# Side-chain replacements in a minibinder against an La-type RNA-binding protein

The target was the HTH La-type RNA-binding domain-containing protein of Aphanomyces astaci.

Target sequence, possibly a single domain: MCVLCVCSEFYFSDANLQRDLFLRNRMDAQGFVYLNVVLNFNRVKAITQFQKMAVDLPSLIRALEQAPRLTVQCKRLASGAIDPEFARLAKIRPATDWAAWVPSNPLPSNHPFELHANMAQLRRSCSASGFAQTA

Starting minibinder: QQQQEEQSAAEFPPRDLIRMIIFAITQYAKKFKKAKGNAKKFKKILKRMIKSVSSLLKQLIKELKRKKKQQ

Computed backbone of the complex, before any changes:
Amino acid sequence: MCVLCVCSEFYFSDANLQRDLFLRNRMDAQGFVYLNVVLNFNRVKAITQFQKMAVDLPSLIRALEQAPRLTVQCKRLASGAIDPEFARLAKIRPATDWAAWVPSNPLPSNHPFELHANMAQLRRSCSASGFAQTA
Amino acid sequence: QQQQEEQSAAEFPPRDLIRMIIFAITQYAKKFKKAKGNAKKFKKILKRMIKSVSSLLKQLIKELKRKKKQQ
């Protein structure tokens, strides 16, 4: 458990979701909200700025997975480890009864990595091949 | 989406602020153990802890004073 877990469990509690239209309007059809939406709240930024240097996104995601009132969705490598290139696209939702909060016009689940997958492949065209022959 | 213009207006209850302070102190206690024997690192970690915890404490004290005035 961490400070972000306390913040996130409050935001996604029934008590908050009853009145927090901004957060509900950020849900997709499966009730998920991007973690970055929560991280960009001013109150959360104020709290995490004091801890920002010691915490990276994969570590935050692993901590959030320990929060019993939340479900976390993130891209994983074949090994099961969190994919660090896509950690910023992680999403969270209430663990139970999430469907009741989904707005009538939920956000689409557009994942930019589907649009940028070919660009990531092109990075391997650099001149990094063949360094090793001098020694 | 214009996230800097809109965001959740939710305010944390005092119980959640207390929990956050406890978790923050626990994390800094771990950092102090890693700085064992290094006075410069210890002072740096201490300054960061005081800044982080005092910000949370100010908010908590403000909320508790508000409750006292209404009684």

All structures and binding outcomes here were predicted by a computer model, and none was measured.

1. The first mutant combined Ala24Lys in the binder's second helix with Leu56Tyr in its third. Ala24 had grazed target Val3, and Leu56 had rested against target Ile47. Predicted affinity decreased sharply, so the starting design remained the template. No reliable bound structure emerged, but a charged lysine and a bulky tyrosine may both have been poor partners for these aliphatic target residues.

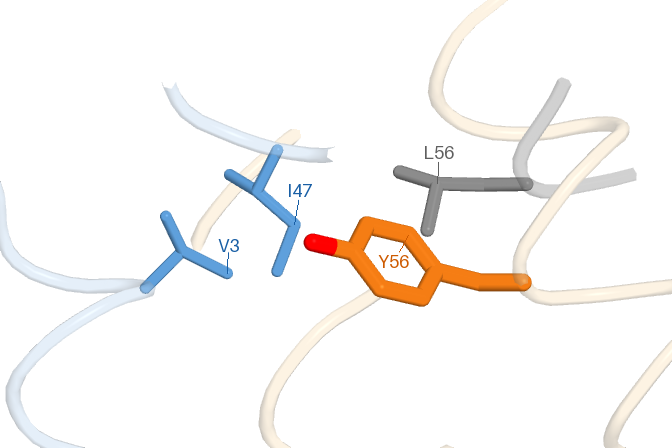
Leu56Tyr near target Val3 and Ile47, with the old side chain gray, the new one orange and target residues blue. The close-ups each come from a single predicted structure, whose polar contacts are dashed; the description keeps to bonds found in a majority of the models.

2. Arg19His and Met20Val altered neighbors in the second helix. Arg19 had leaned on target Val6, while Met20 had spanned target Val3, Val6, Cys7 and Ile47. The calculation strongly disfavored the pair and could not place the binder with confidence. Valine may have been too short to cover methionine's hydrophobic patch, although the histidine could also have been responsible.

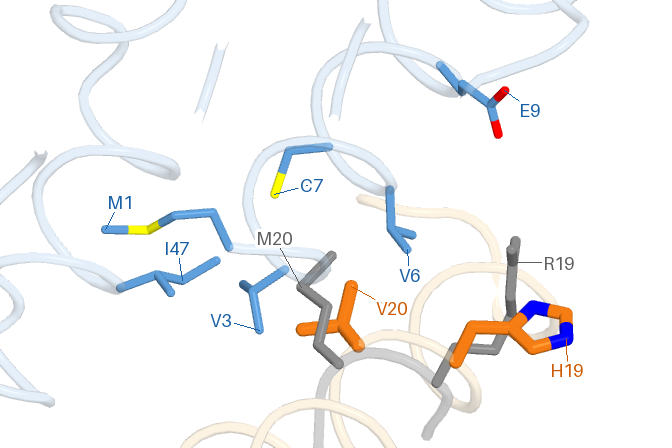
Met20Val and Arg19His beside target Val3, Val6, Cys7, Glu9 and Ile47.

3. Ala9Gly, in the loop after the first helix, came with Lys51Arg in the third helix. The old residues had only brushed target Arg43 and Phe50, respectively. This mutant was a better predicted binder and became the template. The Gly9 backbone hydrogen-bonded to target Arg43, and Arg51 packed against target Gln49 and hydrogen-bonded to it. Binder Gln7 and Ser8 traded earlier hydrogen bonds for backbone pairing with target Asn42 and Arg43. Glycine's flexibility and arginine's reach may each have helped.

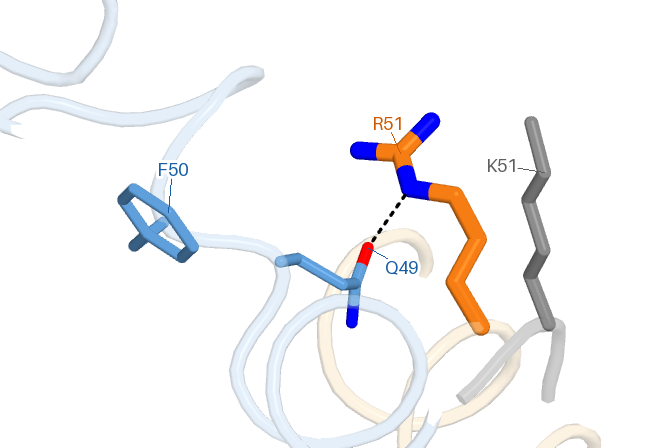
Lys51Arg with target Gln49 and Phe50.

4. Arg19Val and Gln59Ile put branched hydrophobic residues where long polar ones had contacted target Val6 and Ile47, respectively. The pair was predicted to be highly deleterious, and the template was kept. Without a dependable complex, the cause stayed uncertain. The shorter side chains perhaps lacked the necessary reach, even though their intended partners were hydrophobic.

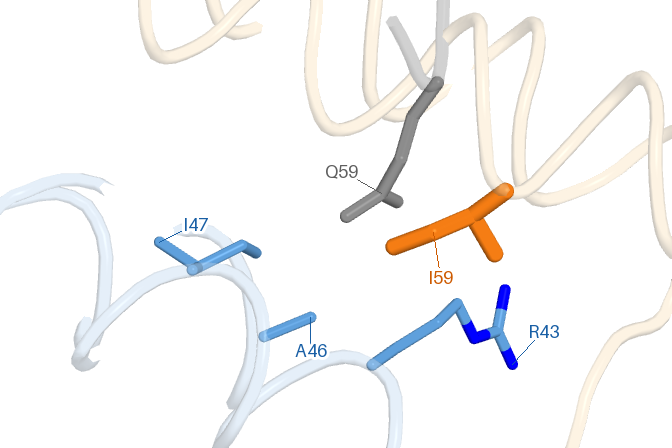
Gln59Ile among target Arg43, Ala46 and Ile47.

5. Ser8Tyr in the first helix was paired with Glu11Asp in the loop. Both old residues had engaged target Arg43, Ser8 backbone to backbone and Glu11 through packing and a salt bridge. The mutant was a much poorer predicted binder. Asp11 kept the salt bridge, but Tyr8 now paired with the backbone of target Asn42, and binder Gln7 lost that bond. The large ring may have pushed this segment out of register.

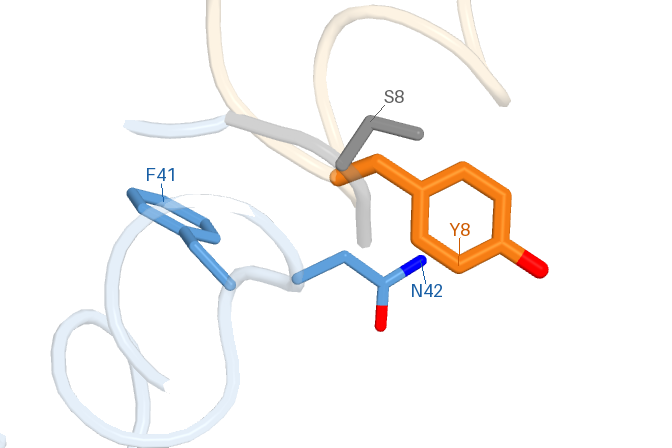
Ser8Tyr next to target Phe41 and Asn42.

6. Asp16Asn and Phe23Met changed two second-helix residues that had lain against target Val6, with Phe23 also reaching target Met1. Predicted affinity decreased. Met23 kept both partners and added target Cys2, whereas Asn16 only skimmed target Val6 and Phe10. Farther away, binder Arg48 and Ser52 lost hydrogen bonds to the target, suggesting that a small shift of the binder outweighed the local gain.

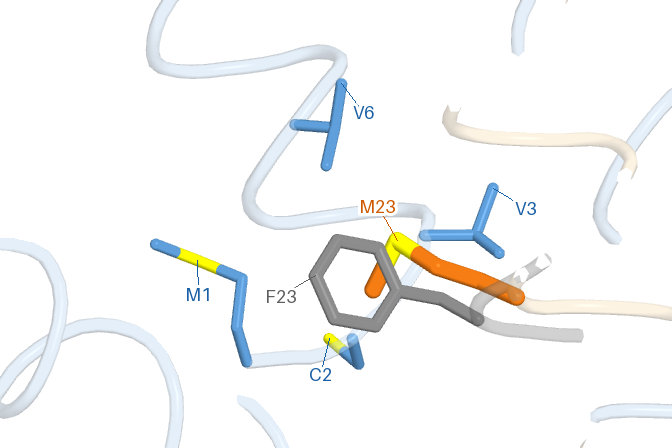
Phe23Met with target Met1, Cys2, Val3 and Val6.

7. Glu11Gln removed the loop charge that had paired with target Arg43, and Met20Phe placed a ring where methionine had lain across the patch around target Val6 and Cys7. The mutant was heavily disfavored by the calculation. Its binding mode could not be resolved, but a rigid ring plausibly fitted badly where a flexible chain had adapted. The charge change was not tested separately.

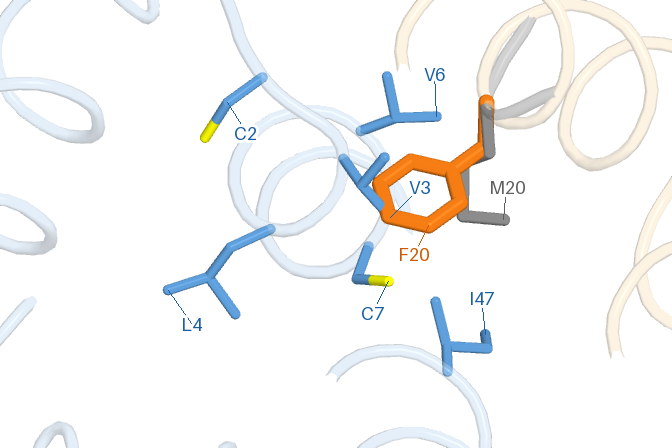
Met20Phe, laid onto the template's pose, near target Val3, Val6, Cys7 and Ile47.

8. Ala24Leu enlarged a residue in marginal contact with target Val3, while Ser52Ala removed a third-helix hydroxyl that had bonded to the backbone of target Ile47. Together they were predicted to be deleterious. Leu24 reached target Val3 and Gln51, Ala52 scarcely met target Phe50, and binder Arg48 lost its backbone bond to target Gln49. Leucine may have crowded the interface, or alanine may have offered nothing in exchange for serine's contact.

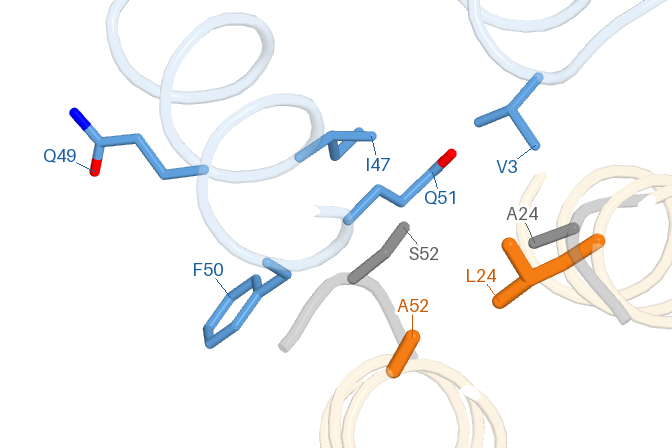
Ser52Ala and Ala24Leu with target Val3, Ile47, Phe50 and Gln51.

9. Gln7Ala and Gln27Val replaced two glutamines. Gln7, in the first helix, had packed against target Phe22 and Phe41 and paired with the backbone of target Asn42. Gln27, in the second, had lightly touched target Met1 and Val3. Predicted affinity decreased steeply, and no trustworthy complex was obtained. Alanine can still make backbone bonds, so lost packing against the aromatic rings was one plausible cause.

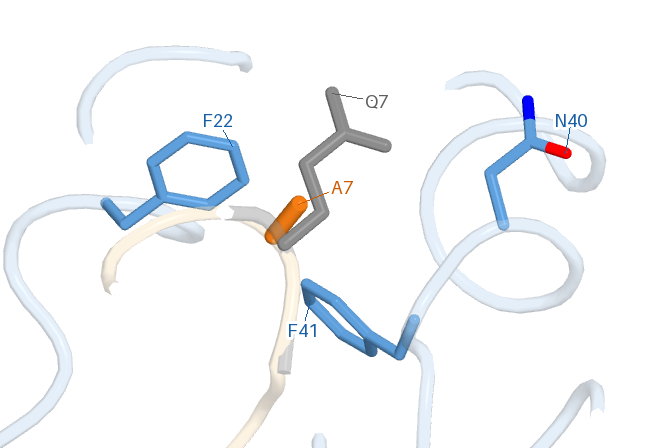
Gln7Ala beside target Phe22, Asn40 and Phe41.

10. Ala10Val and Pro13Leu both lay in the loop. Ala10 had nestled against target Tyr11 and bonded to it through its own backbone, and Pro13 had sat on target Phe10. This was a far poorer predicted binder, with no well-defined placement on the target. Valine may have been too wide for its site, or losing proline may have loosened the loop.

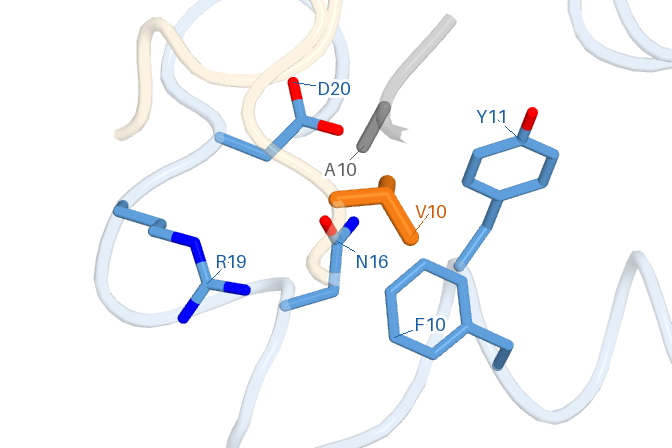
Ala10Val, laid onto the template's pose, near target Phe10, Tyr11, Asn16 and Asp20.

11. Gln3Asn changed a first-helix residue with no lasting target contact, and Ser52Met replaced the serine bonded to the backbone of target Ile47. The pair was predicted to be beneficial, and both replacements entered the template. Asn3 remained unengaged, while Met52 packed against target Ile47 and binder Gln59 gained a hydrogen bond to the backbone of target Arg43. Methionine seemed the likelier contributor, its hydrophobic contact perhaps more than repaying the lost hydrogen bond.

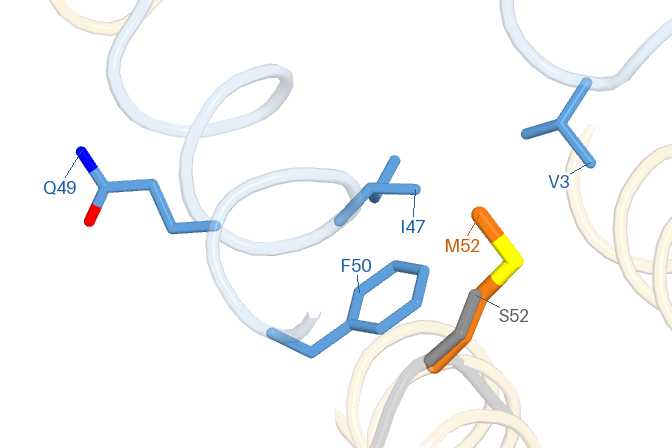
Ser52Met among target Val3, Ile47, Gln49 and Phe50.

12. Ala10Ser and Glu11Met altered the loop, where Ala10 had contacted target Phe10 and Tyr11 and Glu11 had formed the salt bridge to target Arg43. The combination was predicted to be neutral and was not retained. Ser10 kept alanine's contacts and added hydrogen bonds to target Asn16 and Asp20, while Met11 still lay along target Arg43. Either the gains and losses cancelled, or these polar interactions were worth little.

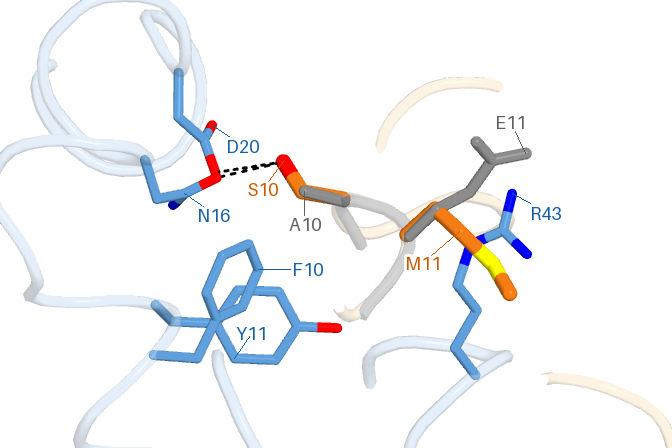
Ala10Ser and Glu11Met with target Tyr11, Asn16, Asp20 and Arg43.

13. Phe23Val shrank the residue that had covered target Met1 and Val6, and Leu56Ile reshaped the one against target Ile47. Predicted affinity increased, making this mutant the template. Val23 fitted against target Met1, Cys2 and Val3, and Ile56 kept its predecessor's partner. Binder Arg19 gained a salt bridge to target Glu9, and binder Asp16 moved from target Val6 to Phe10. A compact valine may have let the second helix settle differently, though isoleucine could have shared the credit.

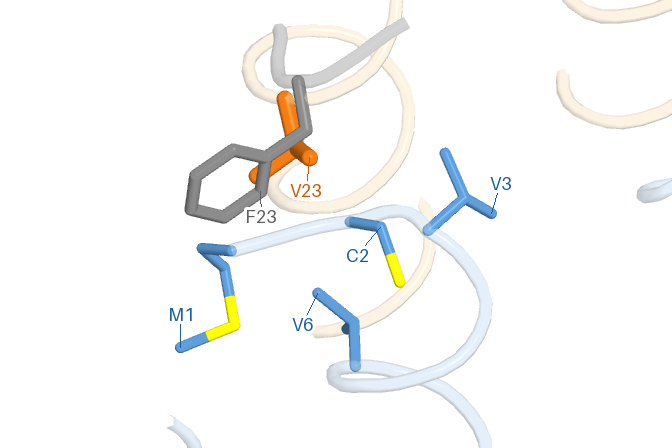
Phe23Val beside target Met1, Cys2, Val3 and Val6.

14. Ser8Leu and Gln27Asn replaced residues that had hydrogen-bonded to the target backbone at Arg43 and Met1, respectively. Predicted affinity hardly changed, and the template stood. Both bonds survived, and Leu8 added a backbone bond to target Asn42 along with packing against target Asn42 and Arg43. The contacts did not explain why these additions brought no benefit.

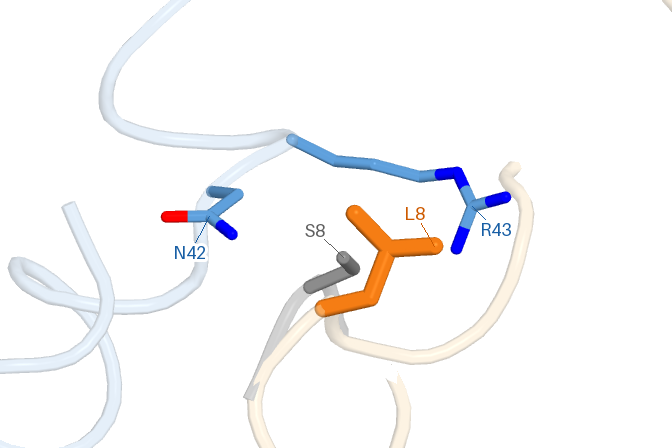
Ser8Leu near target Asn42 and Arg43, with the old binder laid onto the new pose.

15. Gln7Leu was combined with Ala24Arg. Gln7 had rested on target Phe22 and paired with the backbone of target Asn42, while Ala24 had just reached target Val3. The calculation disfavored this mutant by a wide margin. Arg24 packed against target Val3 and bonded to the backbone of target Ile47, but Leu7 made no persistent contact, and binder Ser8 and Ala10 lost their backbone bonds to the target. Glutamine may have anchored this stretch, or arginine's bulk may have displaced the binder.

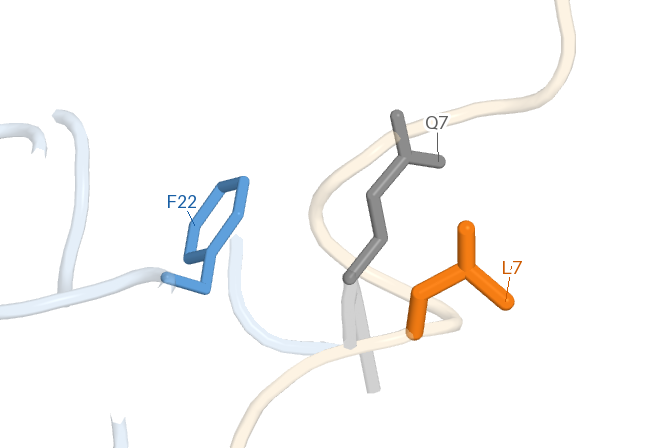
Gln7Leu with target Phe22.

16. Ser8Leu appeared again, now with Arg15Ser in the second helix. Ser8 had paired with the backbone of target Arg43, whereas Arg15 had no stable partner on the target. The result was predicted to be neutral, leaving the template unchanged. Leu8 made backbone bonds to target Asn42 and Arg43, and Ser15 stayed out of the interface. Position 8 apparently tolerated leucine because its main role lay in the backbone.

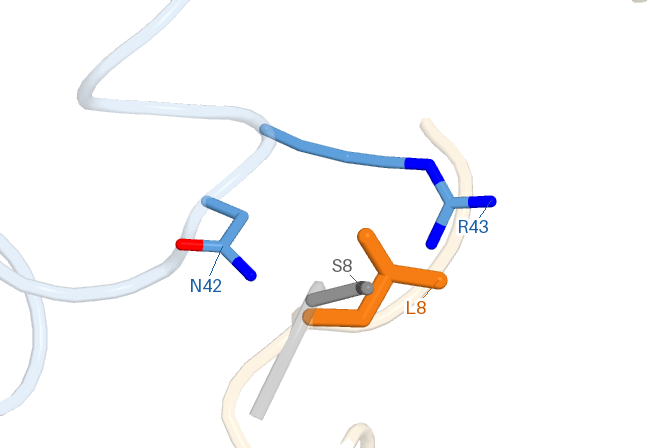
Ser8Leu with target Asn42 and Arg43, the old binder superimposed on this mutant's pose.

17. Glu11Pro replaced the loop's salt-bridge partner for target Arg43, and Arg48Gln changed a third-helix residue that no longer held a steady target contact. The calculation neither favored nor disfavored the pair, and it was not adopted. Pro11 still packed against target Arg43, while Gln48 remained free. The salt bridge therefore appeared dispensable when packing was preserved.

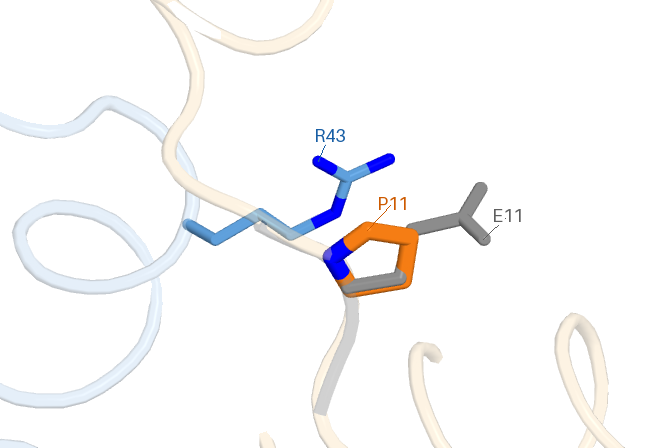
Glu11Pro next to target Arg43.

The best design was mutant 13, a far better predicted binder than the start, with a confidently modelled interface. It carried Gln3Asn, Ala9Gly, Phe23Val, Lys51Arg, Ser52Met and Leu56Ile.

Final sequence: QQNQEEQSGAEFPPRDLIRMIIVAITQYAKKFKKAKGNAKKFKKILKRMIRMVSSILKQLIKELKRKKKQQ

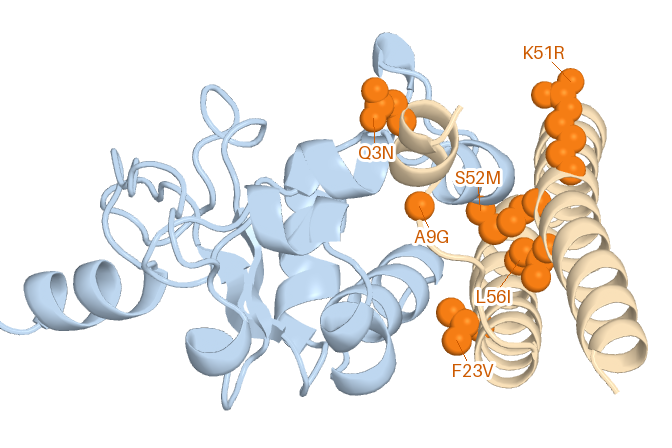
The final complex, with the target pale blue, the binder pale orange and side chains that differ from the start as orange spheres.

Because replacements came in pairs, preferences at single positions remained inferences. In the binder's first helix and loop, the predictions favored backbone hydrogen bonds to target Asn42 and Arg43, supported by Gln7, a flexible Gly9 and a small residue at position 10. Binder Phe12, never varied, contacted target Cys7, Phe10, Tyr11, Arg43 and Ile47, with binder Pro13 alongside.

Over the hydrophobic surface around target Val3, Val6 and Ile47, the predictions favored flexible methionines at binder positions 20 and 52 and compact aliphatic residues at 23 and 56. Long polar side chains complemented these, with binder Arg19, Arg51 and Gln59 reaching target Glu9, Gln49 and Arg43, respectively. Leucine at position 8 and methionine or proline at 11 were tolerated. The predictions argued against mutants that replaced Gln7, enlarged Ala24, shortened Arg19 or Met20, put valine at 10, or introduced aromatic rings at 8, 20 or 56.